# A helical minibinder against a Microbulbifer GmrSD domain protein

The binder covers a largely nonpolar surface of a GmrSD restriction endonuclease C-terminal domain-containing protein from Microbulbifer.

Target sequence: MRLLTLFILAAALNGCDEPETYDRQQWLPRWSDADGDCQNTRQELLIRLSLAPVTFSNEKACTVVSGLWMDPYTGQFFQKASDLDVEHIVPLSWAHKHGGANWTREQRRTFAEDPASLWLVDDGHNESRGDKGPGEWLPPYLPARTIYTQQFQIIAEKYGLM

Starting binder, 92 residues: QNKKKAKKLLKKRIKKLKKAYKEKKEYLLKQKGLSDKEIEEKVNSWLESIKNEFMEEVRSEKDISNDEPLKILKKFMKFKEKVRKKLLKEVR

Computed backbone of the complex, before any changes:
Amino acid sequence: MRLLTLFILAAALNGCDEPETYDRQQWLPRWSDADGDCQNTRQELLIRLSLAPVTFSNEKACTVVSGLWMDPYTGQFFQKASDLDVEHIVPLSWAHKHGGANWTREQRRTFAEDPASLWLVDDGHNESRGDKGPGEWLPPYLPARTIYTQQFQIIAEKYGLM
Amino acid sequence: QNKKKAKKLLKKRIKKLKKAYKEKKEYLLKQKGLSDKEIEEKVNSWLESIKNEFMEEVRSEKDISNDEPLKILKKFMKFKEKVRKKLLKEVR
Repeated sequence: MRLLTLFILAAALNGCDEPETYDRQQWLPRWSDADGDCQNTRQELLIRLSLAPVTFSNEKACTVVSGLWMDPYTGQFFQKASDLDVEHIVPLSWAHKHGGANWTREQRRTFAEDPASLWLVDDGHNESRGDKGPGEWLPPYLPARTIYTQQFQIIAEKYGLM
Repeated sequence: QNKKKAKKLLKKRIKKLKKAYKEKKEYLLKQKGLSDKEIEEKVNSWLESIKNEFMEEVRSEKDISNDEPLKILKKFMKFKEKVRKKLLKEVR
């Protein structure tokens, strides 16, 4: 009776509990500067992914201002770093809904900063995706759709979200 | 000038893609049981890999600077799209 009562109560509590609401601060409050060189994850991506030499705002070389990037969602080229955002191929909110709500903060941070999950995209044209996956949204550039869907699946499977 | 080197790099890549296109077309025409969607996915993935190769060649070319990387990448992207459309029309 005591063990059966405890099991029923625990099952009822677990069955009624909702996952925590998605909160970006619990996933990625800020881009890290893991090697302490003043270049955070965004700056490192801008340098690594540029198709031409980058320029910096000053001699300290902390902040990229120009280069050459292709937005994989649109196939358009950009030369100003300020026109680009770091995009999570698998949205943090999507990951939260599909299993990430149960992760530790360290696991969430590891996911959020995995270089394999990060693209540079035009911040002016791609804000409509939100928390959608490939069944609900696809990039407008047709040749990008296959690669986007494949990479989404690779990342989601890597982290057990599919 | 870096303009001449950029044009040479683009010309070489276009020639390579024209040769690869003939081989890819022959391969796809021999495939059986592929849906139109599966064929499109194969063509898109193949051309994306070729674009990534060219982008890496442009990135690694130290003597090509200023606006020349952008110019040849845009020209290549236009040519790549023509190849994609032509190939899909021929093999579907």

On one side of this surface, target Leu51 and Leu68 lie in loops beside the strand residues Met70 and Phe77. On the other, the loop residue Tyr141 leads into a helix bearing Pro143, Thr146, Ile147 and Gln150. The binder meets both regions with its helices 2 and 3.

All structures and outcomes described here are computed predictions, and none has been checked by experiment. Every mutation is in the binder, and each variant is compared with the baseline, the best design up to that point.

## Helices 2 and 3 across the site

The variant p.Glu41Tyr/p.Met55Ile ranks far lower than the starting design. In helix 2, Glu41 has no stable contact, while Met55 rests against target Leu51 and Met70. The variant cannot be placed reliably on the target. A shorter, branched isoleucine may fit that surface poorly, but the tyrosine could also be responsible.

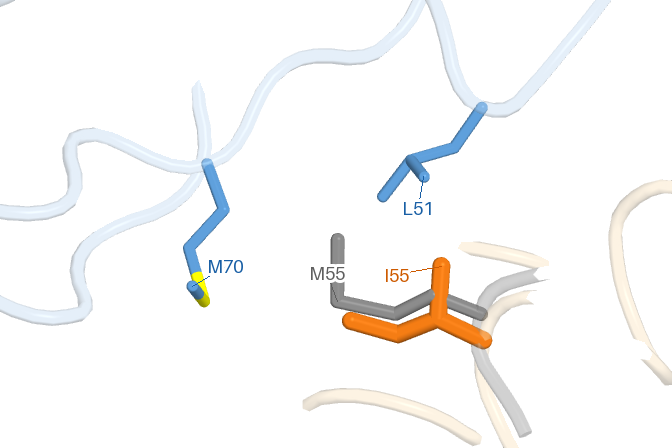
Binder p.Met55Ile beside target Leu51 and Met70, with the old side chain in gray, the new one in orange and target residues in blue. Dashes in these pictures mark polar contacts in a single prediction; some don't hold up in repeat predictions, and the text doesn't count them.

With p.Asn44Asp/p.Leu73Gly, the design also ranks far lower. Asn44 in helix 2 originally touches target Pro143, and Leu73 in helix 3 spans target Leu51 and Phe77; afterward, no dependable binding arrangement emerges. Glycine removes a nonpolar side chain and tends to destabilize helices, making it the likelier cause, though it is not tested alone.

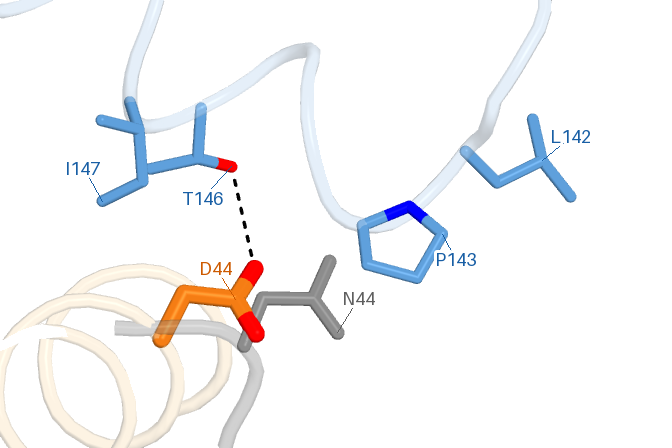
Binder p.Asn44Asp with target Leu142, Pro143, Thr146 and Ile147.

The pair p.Arg59Leu/p.Leu70Gln ranks far lower. In the baseline, Arg59 of helix 2 lies against target Leu51, and Leu70 of helix 3 covers target Leu68 and Phe77. The variant's position is uncertain. Either shortening the arginine or bringing a polar amide onto a hydrophobic patch could account for the loss.

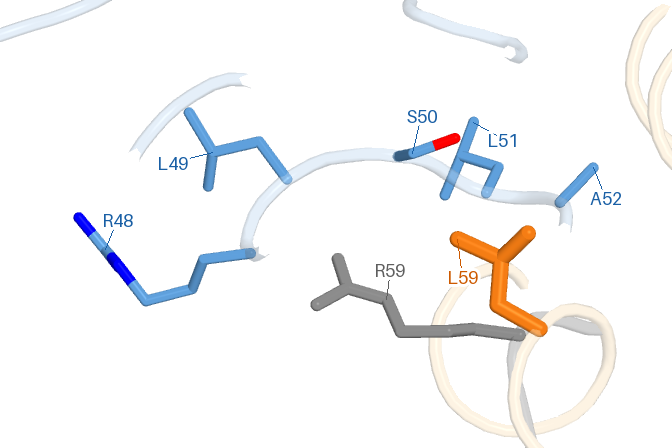
Binder p.Arg59Leu, overlaid on the baseline pose, near target Arg48, Ser50 and Leu51.

On its own, p.Leu70Asp ranks far lower. The leucine's contacts with target Leu68 and Phe77 give way to an unresolved docking arrangement. Aspartate is short and charged, and burying it against these residues would probably cost hydration with little in return.

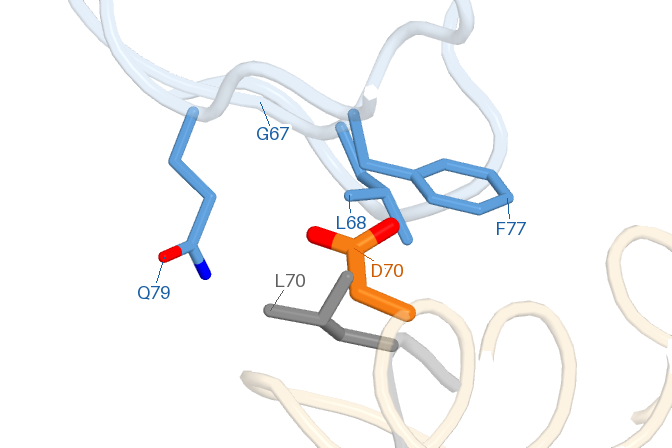
Binder p.Leu70Asp, overlaid on the baseline pose, near target Leu68, Phe77 and Gln79.

The single mutation p.Arg84Lys ranks far lower as well. Arg84, in helix 3, makes no persistent target contact in the starting design, and lysine retains its positive charge. Even so, the variant has no trustworthy placement, a result the contacts do not explain.

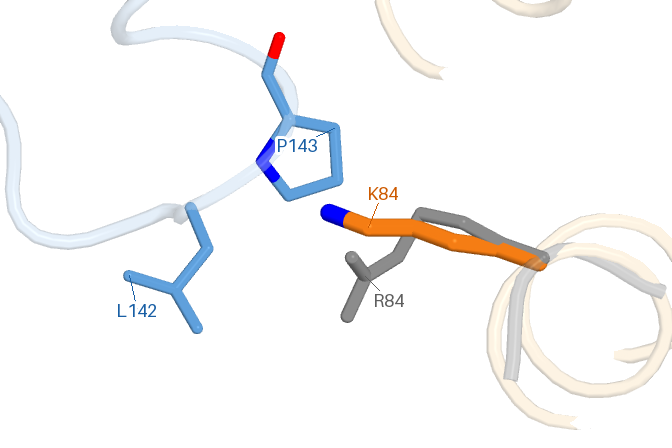
Binder p.Arg84Lys, overlaid on the baseline pose, near target Leu142 and Pro143.

## The target helix and the nonpolar patch

The variant p.Asn44Asp/p.Glu48His ranks far higher and becomes the baseline. Both helix 2 positions keep their partners: Asp44 touches target Pro143, and His48 touches target Ile147. In helix 3, binder Met77 now reaches target Met70, while binder Glu81 lies against target Tyr141 and hydrogen-bonds to it.

A mostly neutral histidine ring may suit Ile147 better than a carboxylate does, but neither mutation can be credited separately. Asp44 is evidently tolerated here, which adds to the suspicion that Gly73 causes the earlier drop.

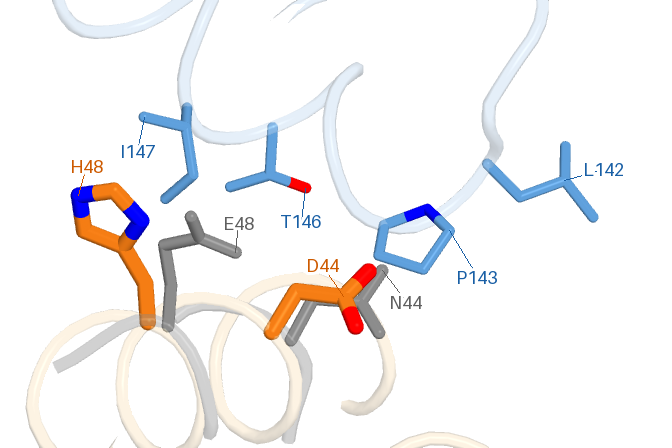
Binder p.Asn44Asp/p.Glu48His with target Leu142, Pro143, Thr146 and Ile147.

Against this baseline, p.Pro69Tyr/p.Lys74Tyr ranks far lower. Within helix 3, Pro69 only grazes target Leu68, and Lys74 lies along target Phe77. With the tyrosines, the complex is no longer predicted with confidence. The rings may crowd the interface, or losing proline may alter the local backbone.

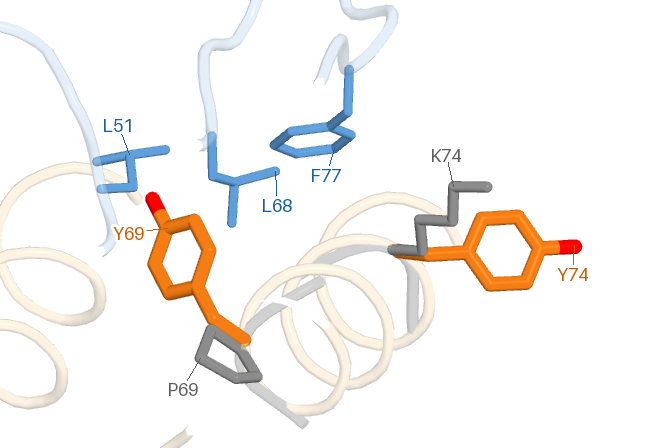
Binder p.Pro69Tyr/p.Lys74Tyr, overlaid on the baseline pose, near target Leu51, Leu68 and Phe77.

The mutation p.Met55Leu ranks lower. Methionine reaches both target Leu51 and Met70, whereas leucine keeps only Leu51. Since both side chains are hydrophobic, the difference probably lies in shape, with the longer, unbranched methionine better able to bridge the two partners.

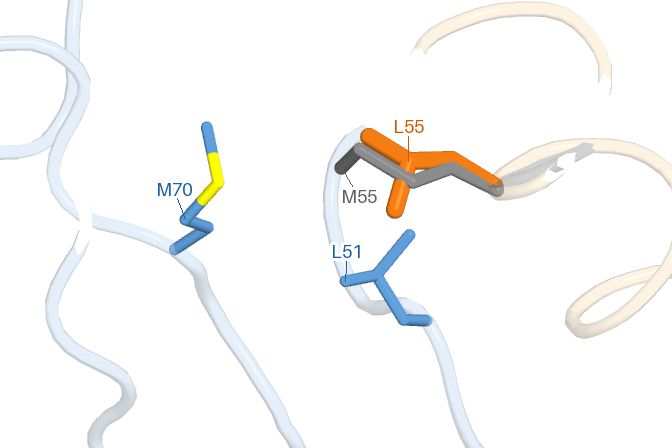
Binder p.Met55Leu with target Leu51 and Met70.

With p.Ser45Leu, the design ranks higher, and this mutation is carried forward alongside Asp44 and His48. Ser45 in helix 2 only brushes target Thr146, Ile147 and Gln150, while leucine settles firmly against them. The larger side chain likely fills space along the target helix and buries more nonpolar surface.

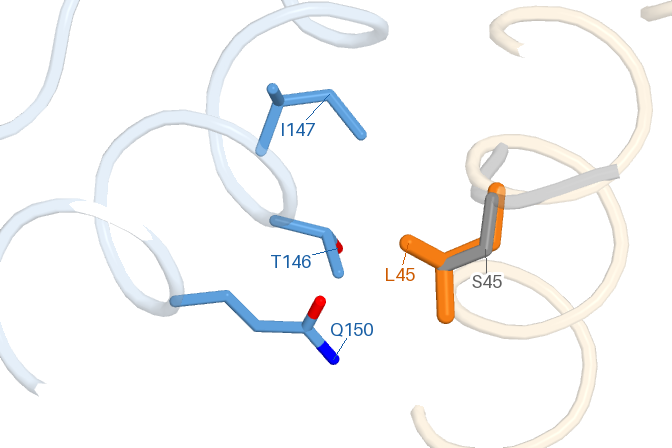
Binder p.Ser45Leu with target Thr146, Ile147 and Gln150.

The variant p.Leu70Glu ranks far lower than the new baseline. Where leucine covers target Leu68 and Phe77, glutamate leaves the binder without a reliable placement. Its extra length over aspartate brings no rescue, consistent with a patch that favors a nonpolar partner.

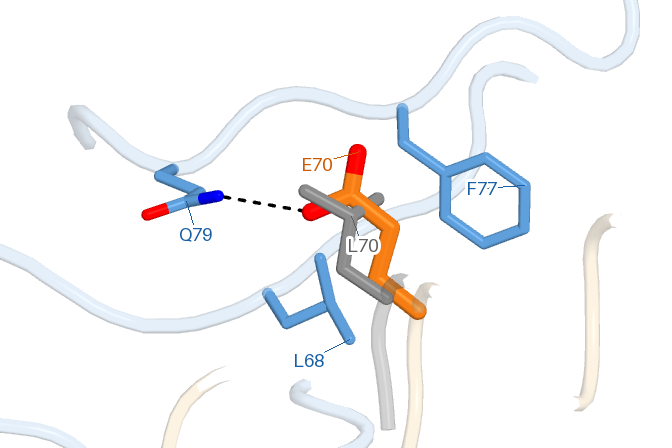
Binder p.Leu70Glu with target Leu68, Phe77 and Gln79.

## The middle of the interface and its rim

The combination p.Met55Phe/p.Arg84His ranks lower. Phe55 keeps methionine's contacts with target Leu51 and Met70 and adds Phe77. His84 touches target Pro143, as Arg84 does in the current baseline.

Elsewhere, binder Asp44 trades target Pro143 for contact and a hydrogen bond with Thr146. Binder Lys51 loses target Met70, and binder Lys80 loses its hydrogen bond to target Tyr141. These shifts suggest that a local gain is outweighed by disturbance across the interface, although either mutation could be the source.

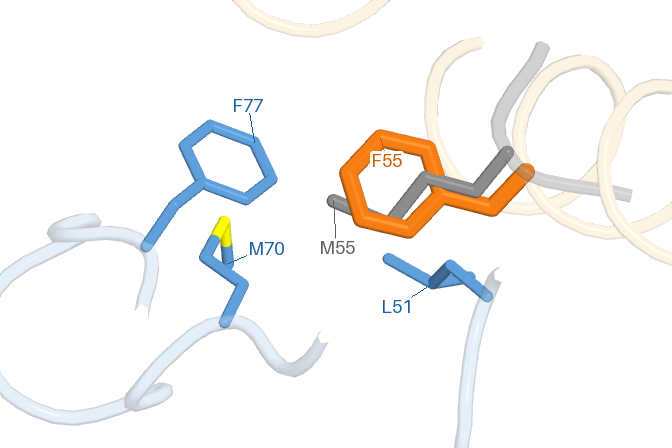
Binder p.Met55Phe with target Leu51, Met70 and Phe77.

For p.Glu41Asp/p.Leu73Arg, the design ranks far lower, and it docks differently. In the baseline, Glu41 now touches target Thr146, and Leu73 spans target Leu51 and Phe77. In the variant, Asp41 meets target Val65 instead. Arg73 forms salt bridges with target Asp85 and Asp123, hydrogen-bonds to the Asp123 backbone and lies against Asn126 and Glu127.

The charged arginine plausibly suits this acidic region better than the original nonpolar patch, though Asp41 may contribute to the move. The new polar contacts do not make up for leaving the original arrangement.

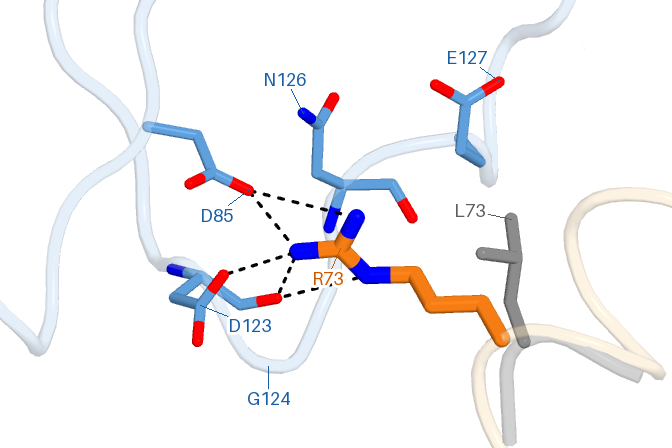
Binder p.Leu73Arg near target Asp85, Asp123, Asn126 and Glu127, with the old binder overlaid on the new pose.

By itself, p.Met55Tyr ranks far lower. Methionine's bridge between target Leu51 and Met70 is replaced by no well-defined complex. A rigid ring with a polar hydroxyl may be hard to accommodate here, in keeping with a preference for a slender, flexible side chain.

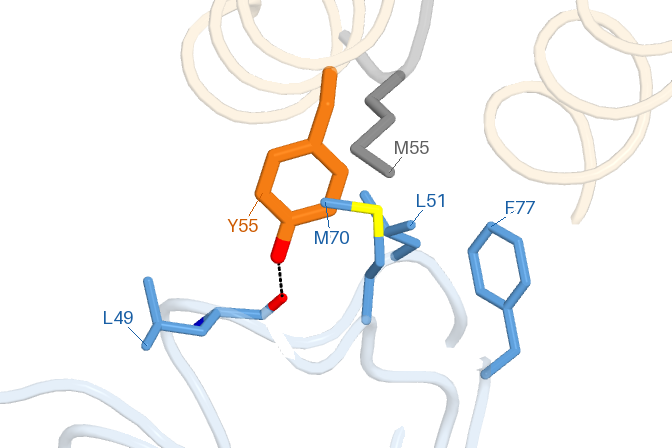
Binder p.Met55Tyr with target Leu49, Leu51, Met70 and Phe77.

The variant p.Glu41Gln ranks about the same, so the baseline keeps Glu41. Glutamine touches target Thr146 just as glutamate does. The two are similar in length and shape, suggesting that this contact does not depend on a negative charge.

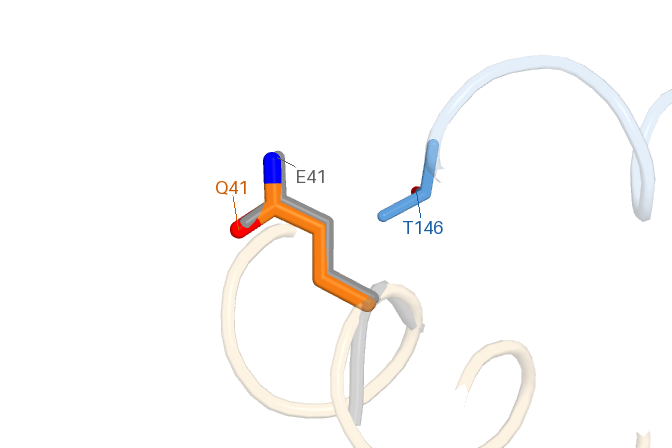
Binder p.Glu41Gln with target Thr146.

The pair p.Glu41Asp/p.Lys74Ala ranks far lower. The baseline has Glu41 against target Thr146 and Lys74 against target Phe77, whereas the variant's placement is unreliable. Both mutations shorten a contacting side chain, and alanine removes the hydrocarbon stretch that lysine can lay along an aromatic ring. Their effects cannot be separated.

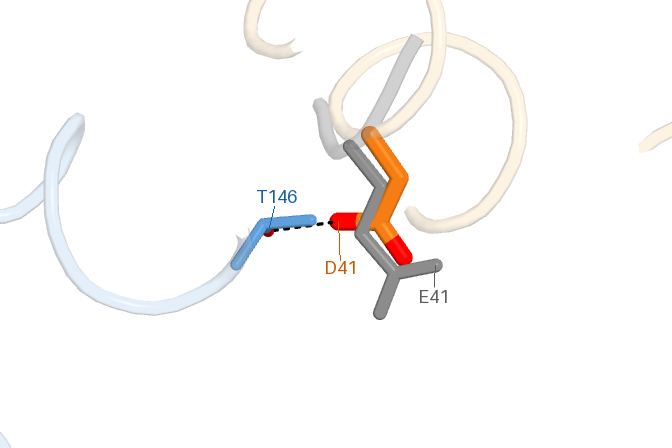
Binder p.Glu41Asp with target Thr146.

## The interface as a whole

The best design carries p.Asn44Asp/p.Ser45Leu/p.Glu48His. It ranks far higher than the starting design, and its interface is predicted with confidence.

Final binder: QNKKKAKKLLKKRIKKLKKAYKEKKEYLLKQKGLSDKEIEEKVDLWLHSIKNEFMEEVRSEKDISNDEPLKILKKFMKFKEKVRKKLLKEVR

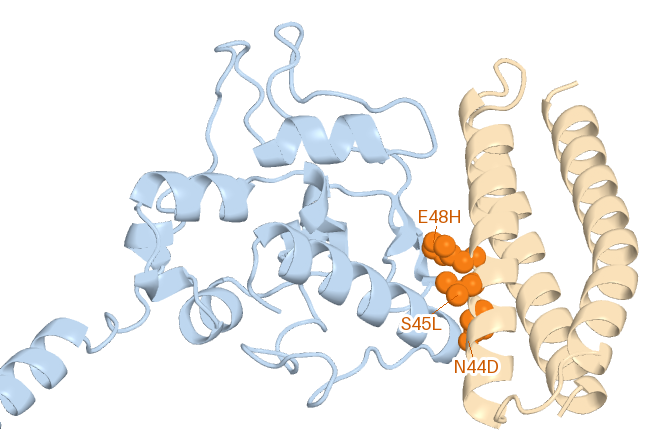
The whole final complex, with the target in pale blue, the binder in pale orange and side chains that differ from the start as orange spheres.

The predictions favor hydrophobic cover over target Leu51, Leu68, Met70 and Phe77, supplied by binder Met55, Leu70, Leu73 and Met77. The clearest preferences are for flexible methionine at position 55 and nonpolar leucine at position 70. Long binder side chains border this patch: Lys51 on target Met70, Lys74 on target Phe77, and Arg59 on target Leu51, with a hydrogen bond to the backbone of target Ser50.

Along the target helix, the predictions favor binder Leu45 against Thr146, Ile147 and Gln150, together with the pair Asp44 and His48 against Pro143 and Ile147. Binder position 41 accepts glutamate or glutamine. Binder Lys80 and Glu81 engage target Tyr141, and binder Arg84 rests on target Pro143.

The changes most clearly disfavored are acidic residues at position 70, leucine or tyrosine at position 55 and, in the starting design, lysine at position 84. Glycine or arginine at position 73 and alanine or tyrosine at position 74 also look unfavorable, though that evidence comes only from paired mutations.